Minibinder design against a Lar family restriction alleviation protein

The target is a restriction alleviation protein of the Lar family from Enterobacterales, possibly a single domain of it.

Target sequence: MNSLTYLEWMKHLPKDDGSYSSCECPACGKKGLSYQYFGFDNGDIGWKVIWCETCKSGVKISRTKILEGASRLIDFQEQERFFETKPELKLIV

The starting design is a 68-residue minibinder: PPEIEVKVEAEKVDGEVLVVIAVYYRGRYFGNFVERVEATDDEEEFRRLVEEIVEEAKEFVREELGLN

Computed backbone of the complex, before any changes:
């Protein structure tokens, strides 16, 4: 069971998105966080989800700068499919 | 009661302040906005920065929900 608050979860994250794969999960301590960018139809601003593949805890950040060259899910149906394939994902609010 | 409400939490982390803004629309959780601001001893400047960040987050949500 994940008992961390959103702020406590965020405190353990690196400032650089490229470092998530070497970051330990704030909830379970396992190394390696996954992330996925989601877009809006303009600019380099979108939103993202960061999660642990081991314990499935994670967070949504509703506005983020998307790394240059990074893929993002813009289409609503693609976004729905992403979450449908991850029903165990537990986003902290 | 306002349609868009926020809850703000802030904590100093290594010379910066991590600001988390949880946004709600009519009591329903919309999402969290996260900003890192340089720590400062000027309380008025910090307060103004946080207020600006909060208003930007509210406006973003209004546009996303088509409220403007």
């Amino acid at each position: 069971m994940n008992s961390l608050t959103y702020l406590e979860w965020m405190k353990h994250l690196p400032k650089d998105d490229g470092s998530y794969s070497s970051c330990e999960c704030p909830a379970c301590g396992k190394k390696g966080l996954s992330y996925q960018y989601f877009g809006f139809d303009n600019g380099d601003i979108g939103w993202k989800v960061i999660w642990c593949e081991t314990c499935k805890s994670g967070v949504k950040i509703s506005r983020t700068k998307i790394l240059e060259g990074a893929s993002r899910l813009i289409d609503f149906q693609e976004q729905e499919r992403f979450f449908e394939t991850k029903p165990e994902l537990k986003l902290i609010v | 009661p306002p349609e868009i409400e926020v809850k703000v939490e802030a904590e100093k982390v290594d010379g910066e302040v991590l600001v988390v803004i949880a946004v709600y629309y009519r009591g329903r959780y919309f999402g969290n906005f996260v900003e890192r601001v340089e720590a400062t001893d000027d309380e008025e400047e910090f307060r103004r920065l946080v207020e600006e960040i909060v208003e930007e987050a509210k406006e973003f949500v209004r546009e996303e929900l088509g409220l403007n």

The target's site comprises helical Tyr6, Leu7, Met10 and Lys11, strand residues Lys60 and Ile61, and loop residues Leu13, Lys15, Phe40, Ile45, Ser62, Arg63, Ile92 and Val93. The binder faces it with three strands and a helix. Every structure and binding effect described here is computed, not measured. Mutations are always in the binder, and each variant is compared with its parent, the best design up to that point.

The first variant is Glu11Leu + Glu35Tyr + Arg36Phe. In the parent, Glu11 lies against the target's Leu7 and forms a salt bridge with its Lys11, Glu35 pairs with target Arg63, and Arg36 rests on target Lys15. The predicted outcome is a large loss of binding. No reliable complex emerges to inspect. Removing acidic partners from a basic site may be costly, but the mutations cannot be judged separately.

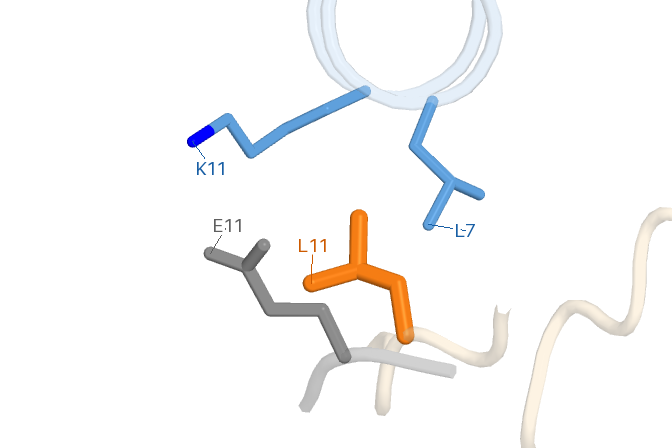
Glu11Leu beside target Leu7 and Lys11, with the old side chain gray, the new one orange and target residues blue. Only one of the repeated predictions is pictured each time, with dashes for its possible hydrogen bonds; the text goes by what most predictions agree on, which may be fewer bonds.

Glu43Pro changes a helix residue with no steady target contact. This variant should bind about as well as the parent. Pro43 also stays off the target, and although binder Val34 loses touch with target Ile61, the parent is retained. Proline is probably tolerated because it sits near the start of the helix.

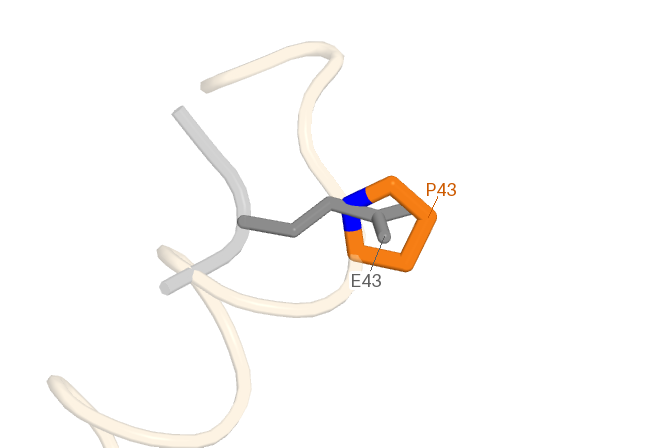
Glu43Pro, with no target residue near enough to show.

Tyr29His + Glu43Pro + Glu56Asp adds changes at Tyr29, which leans on target Val93, and Glu56, which only grazes target Arg63. With these mutations, predicted binding improves, and the variant becomes the parent. His29 stays on Val93 and Asp56 forms a salt bridge with Arg63, while binder Phe60 and Glu64 leave target Phe40. The shorter acid may place its charge better. Pro43 does little alone, which points toward the other two mutations without separating them.

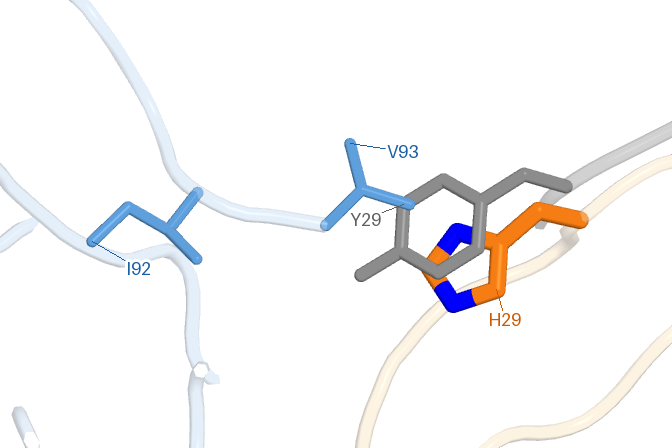
Tyr29His beside target Ile92 and Val93.

Leu18Ala + Asp56Glu + Phe60Tyr alters Leu18, which nestles among target Leu7, Met10 and Lys11, along with two residues touching target Arg63. According to the model, this likely diminishes binding sharply, and no dependable pose is found. Alanine would leave much of the hydrophobic helix face uncovered, though the changes around Arg63 could also contribute.

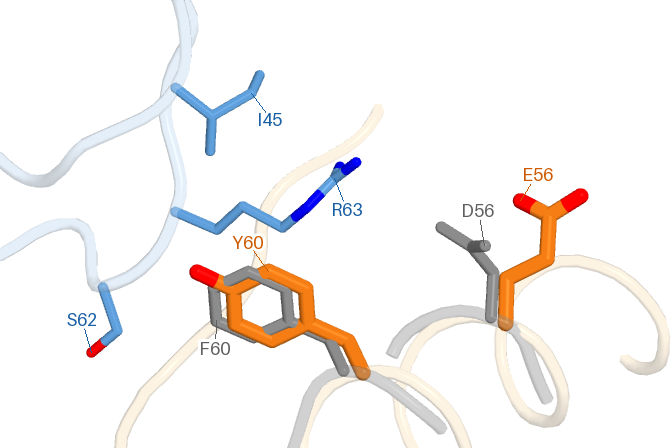
Phe60Tyr and Asp56Glu near target Ile45, Ser62 and Arg63.

In Ile21Val + His29Tyr + Arg36Glu, Ile21 has no lasting target contact, His29 touches target Val93 and Arg36 touches target Lys15. The mutant should bind less avidly than the parent. Yet Tyr29 still meets Val93, Glu36 gains a salt bridge with Lys15, binder Phe30 hydrogen-bonds through the backbone to target Lys60, and binder Phe60 and Glu64 return to target Phe40. These contacts do not explain the decline.

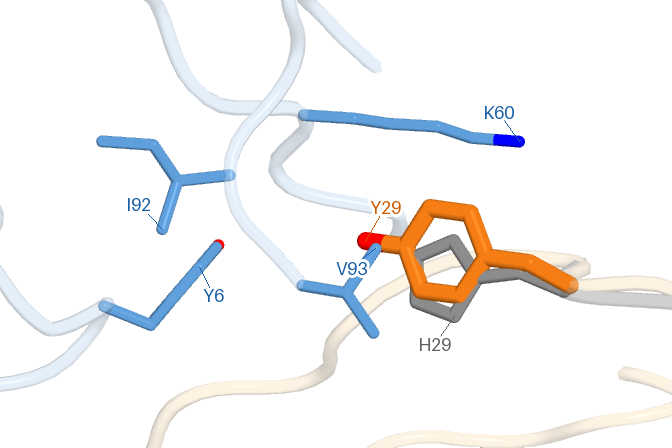
His29Tyr near target Tyr6, Lys60, Ile92 and Val93, with the old binder laid onto the new pose.

Glu51Arg reverses a charge at a helix position outside the interface. The computed outcome is no real change in binding. Arg51 finds no partner on the target either, which probably explains the indifference, and the mutation is not kept.

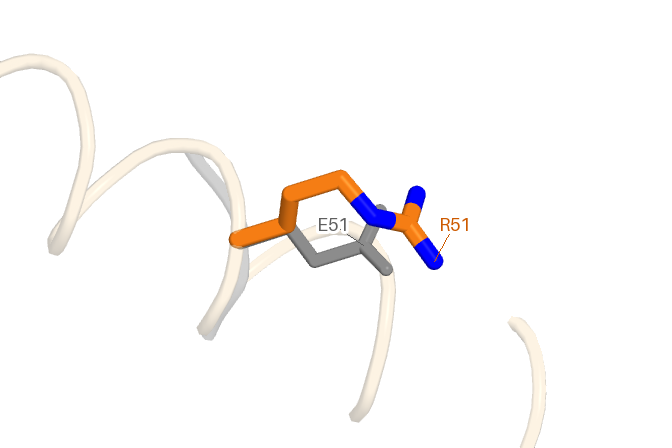
Glu51Arg, with no target residue in drawing range.

Glu16Lys + Asp56Arg + Phe60Ala replaces the acids paired with target Lys15 and Arg63, plus the ring resting on Arg63. This variant should bind less tightly than the parent. Neither new basic residue holds a contact, Ala60 hardly reaches Arg63, and binder Glu35 loses its salt bridge to that arginine too. Like charges facing each other and the missing ring are both plausible causes.

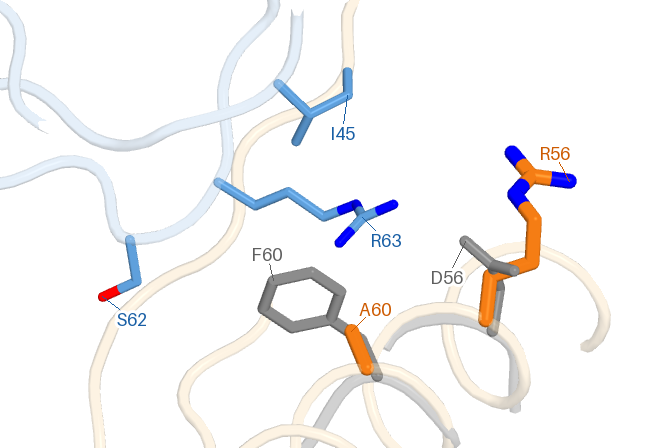
Phe60Ala and Asp56Arg near target Ile45, Ser62 and Arg63.

Glu64Gln neutralizes a helix residue that makes no consistent target contact in the parent. With this mutation, modelled binding improves, and Gln64 is carried forward. It settles against target Phe40, and binder Phe60 regains that ring as well. The gain belongs to this single change, probably because a neutral amide is easier than a carboxylate to place against an aromatic surface.

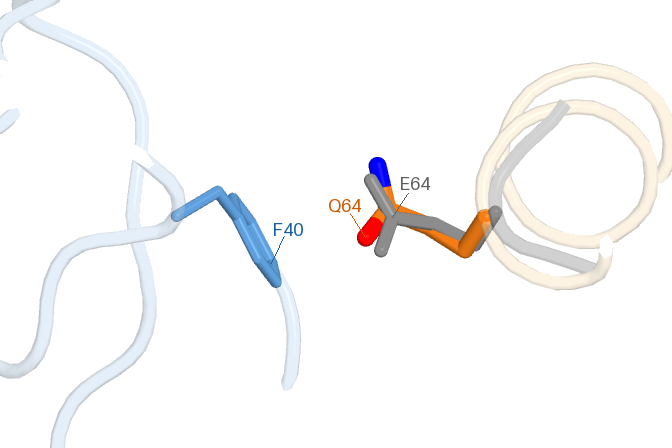
Glu64Gln beside target Phe40.

Val37Ile + Glu44Asp + Ile53Leu + Val54Ala changes one strand position and three helix positions, none in steady contact with the target. The model suggests that these likely have no effect on binding. The replacements also stay clear of the target, presumably leaving the binding face intact, and the parent stands.

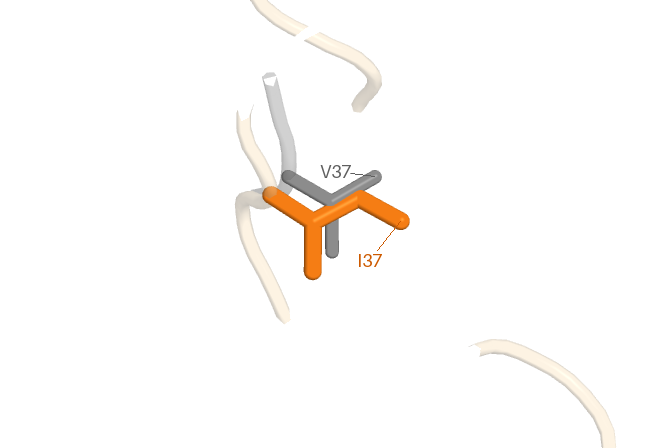
Val37Ile within the four-mutation variant, with no target residue close enough to show.

Val37Ile is next tested alone, adding a methylene to that noncontacting strand residue. The mutant should bind much as the parent does. Ile37 again makes no regular contact, so the extra bulk seems harmless but unhelpful, and it is not adopted here.

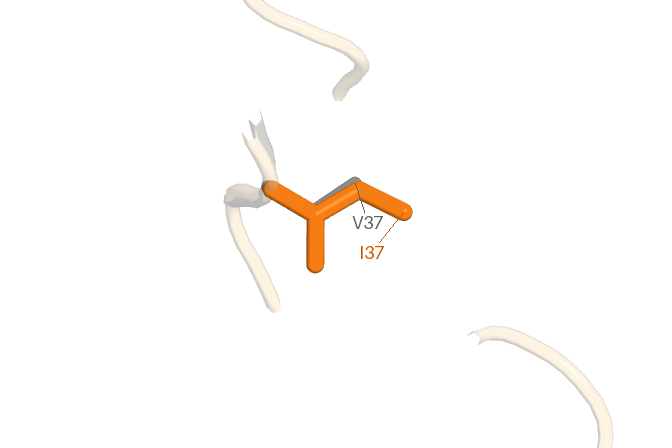
Val37Ile alone, with no target residue nearby to draw.

Glu9Leu + Glu11Phe + Leu18Gln + Phe60Tyr touches both ends of the site. Glu9 brushes target Leu7, Glu11 pairs with target Lys11, Leu18 covers the target helix, and Phe60 lies against target Phe40 and Arg63. The outcome is a large predicted loss of binding, with no trustworthy pose. Trading the acid at 11 for a hydrophobe while making 18 polar plausibly mismatches both. Tyr60 also appears in an earlier steep loss, so it remains a suspect.

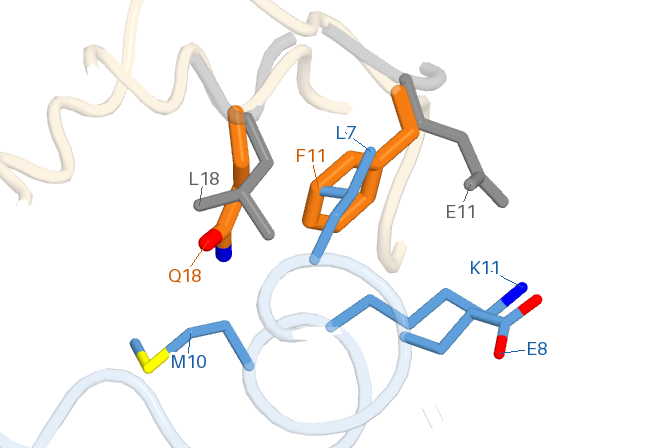
Glu11Phe and Leu18Gln near target Leu7, Glu8, Met10 and Lys11, with the variant laid onto the earlier design's pose.

Glu9Val + Leu18Ile + Phe33Gln revisits the first two of those residues that lie nearest target Leu7, Glu9 and Leu18, and replaces Phe33, which rests on target Ser62 and Arg63. This variant should bind less tightly than the parent. Val9 still only skims Leu7 and Ile18 keeps leucine's partners, but Gln33 retains only Arg63. New contacts elsewhere, including binder Arg36 to the backbone of target Met10, do not compensate. Losing the ring at 33 may be responsible, though isoleucine's different shape could also matter.

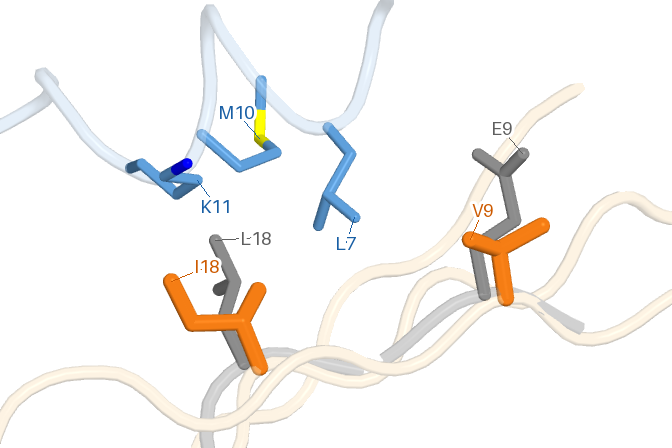
Leu18Ile and Glu9Val beside target Leu7, Met10 and Lys11.

Phe30Leu + Phe33Lys + Phe60Lys removes three rings. Phe30 lightly touches target Lys60 and Ser62, while Phe33 and Phe60 both contact target Arg63. With these mutations, predicted binding weakens greatly, and the model cannot place the binder with confidence. Aromatic rings pack well against arginine, whereas lysines would likely repel it and might also disturb the binder's own packing.

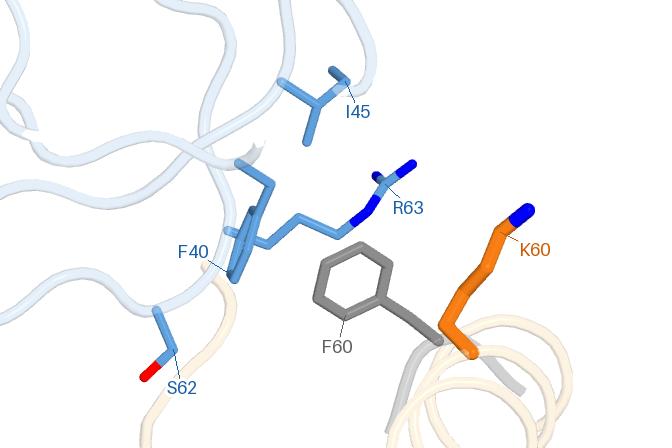
Phe60Lys near target Phe40, Ile45, Ser62 and Arg63.

In Glu9Tyr + Phe30Tyr + Arg36Glu + Thr40Glu, the first two residues are at the fringe of the interface and loop residue Thr40 is outside it. Arg36 rests on target Lys15 and, in the parent's model, hydrogen-bonds to the backbone of target Leu13. The model indicates that the combination likely diminishes binding. Tyr9 now lies against target Leu7, Tyr30 remains marginal and Glu40 finds no partner. Glu36 pairs with Lys15 but lacks the backbone bond, and that exposed salt bridge may be a poor exchange.

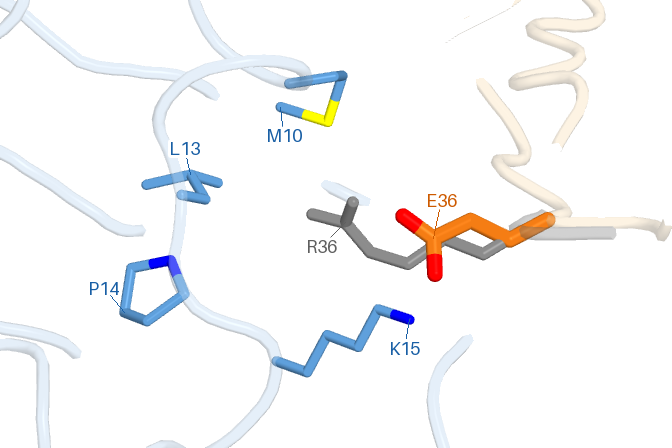
Arg36Glu near target Met10, Leu13, Pro14 and Lys15.

Glu11Asp + Glu35Tyr + Arg36Tyr + Val37Ile combines noncontacting position 37 with the partners of target Leu7 and Lys11 (Glu11), Arg63 (Glu35), and Leu13 and Lys15 (Arg36). The mutant should bind more avidly than the parent, and all four mutations are kept. Asp11 leaves Leu7 but preserves the salt bridge, binder Val13 lies against Lys11, Tyr35 hydrogen-bonds to Arg63, and Tyr36 rests on Lys15. A ring may suit that lysine better than another positive charge, though no mutation can be credited alone. Since the first variant also has Tyr35, its loss more likely involves Leu11 or Phe36.

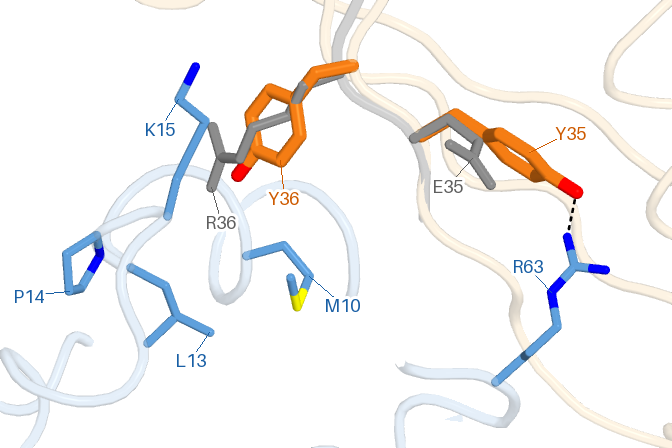
Arg36Tyr and Glu35Tyr near target Met10, Leu13, Pro14, Lys15 and Arg63.

Lys58Met removes a charge from a helix position with no stable target contact. The predicted outcome is essentially unchanged binding. Met58 also stays away from the target, which likely accounts for this, and the parent remains.

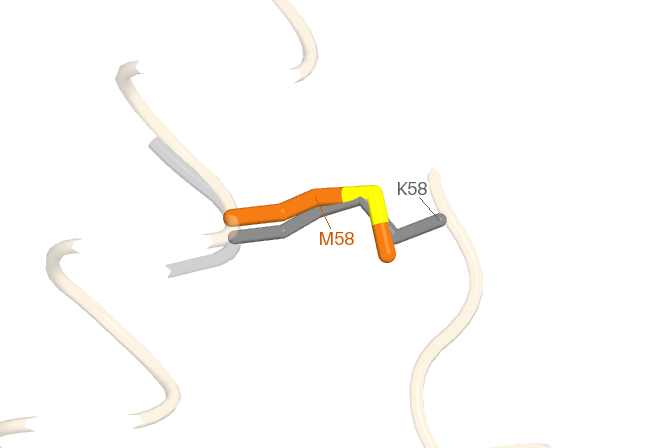
Lys58Met, with no target residue close enough to appear.

Glu9Trp + Glu16Lys + Val34Pro + Tyr36Gln changes peripheral Glu9, both partners of target Lys15, and Val34, which sits on target Tyr6, Met10 and Ile61. This variant should bind far less tightly than the parent. Trp9 scarcely meets target Leu7, Lys16 loses the salt bridge, Gln36 only brushes Lys15, and Pro34 loses Tyr6. Binder Phe60 also leaves target Phe40. Proline probably distorts the strand next to the backbone pairing with the target, while Lys15 is left nearly unattended.

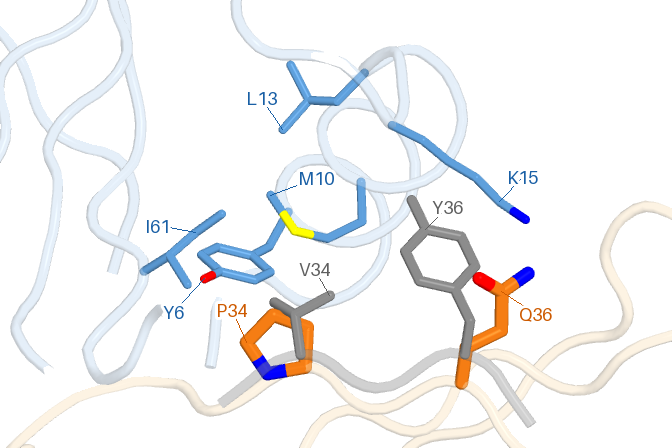
Val34Pro and Tyr36Gln near target Tyr6, Met10, Leu13, Lys15 and Ile61.

Asp11Glu + Glu16Val + Tyr36Glu + Asp56Glu lengthens the acids paired with target Lys11 and Arg63 and again replaces both partners of target Lys15. With these mutations, computed binding weakens markedly. Glu11 and Glu56 keep their salt bridges and Glu36 forms one with Lys15, but Val16 has no steady contact and binder Tyr35 loses its hydrogen bond to Arg63. An acid at 36 apparently cannot stand in for Glu16 and Tyr36 together, although the longer acids may share the blame.

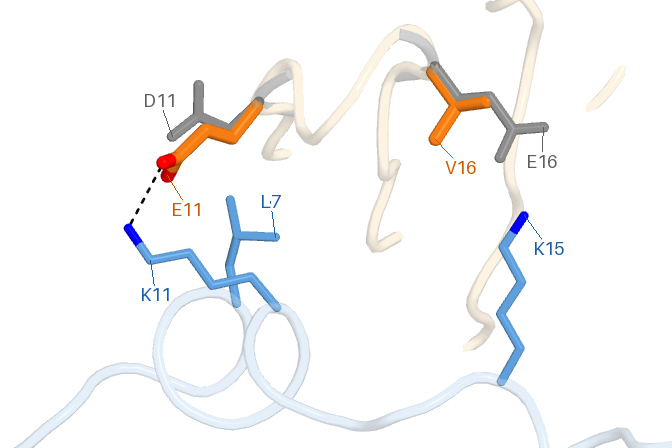
Asp11Glu and Glu16Val near target Leu7, Lys11 and Lys15.

The best design overall carries Glu11Asp + Tyr29His + Glu35Tyr + Arg36Tyr + Val37Ile + Glu43Pro + Glu56Asp + Glu64Gln. It is predicted to bind far better than the start, with a confidently modelled interface.

Final sequence: PPEIEVKVEADKVDGEVLVVIAVYYRGRHFGNFVYYIEATDDPEEFRRLVEEIVEDAKEFVREQLGLN

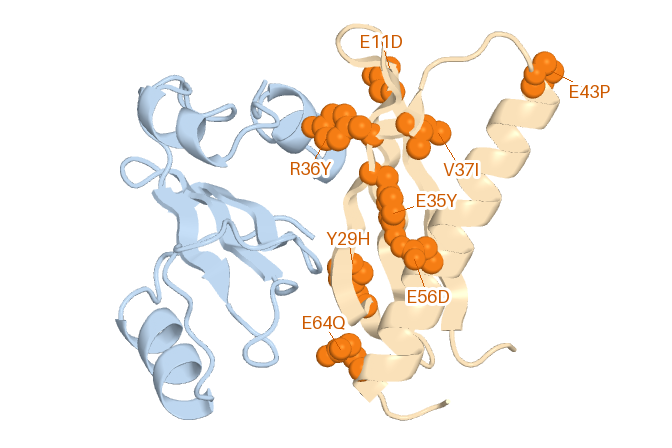
The final complex, with the target pale blue, the binder pale orange and side chains that differ from the start as orange spheres.

For this target, the predictions favor a hydrophobic center bordered by acids and aromatic rings. Binder Leu18, Val20 and Val34 cover the target's Tyr6, Leu7 and Met10, while binder Asn32 forms backbone hydrogen bonds with target Ser62. Target Lys11 suits an acid at binder position 11, and target Lys15 suits Glu16 together with Tyr36. Target Arg63 is best served by the binder's Asp56, Phe33, Tyr35 and Phe60. At the edges, binder His29 meets target Val93, and neutral Gln64 against target Phe40 is the only gain traced to a single mutation.

The predictions disfavor hydrophobes at binder position 11, losing the acid at 16, small or polar residues at 18, proline at 34, and basic residues facing target Arg63. Every variant that replaces Phe33 or Phe60, or puts glutamate at 36, is also predicted to bind worse, though each carries other mutations. Changes away from the interface, as at 37, 43, 51 and 58, make little predicted difference on their own.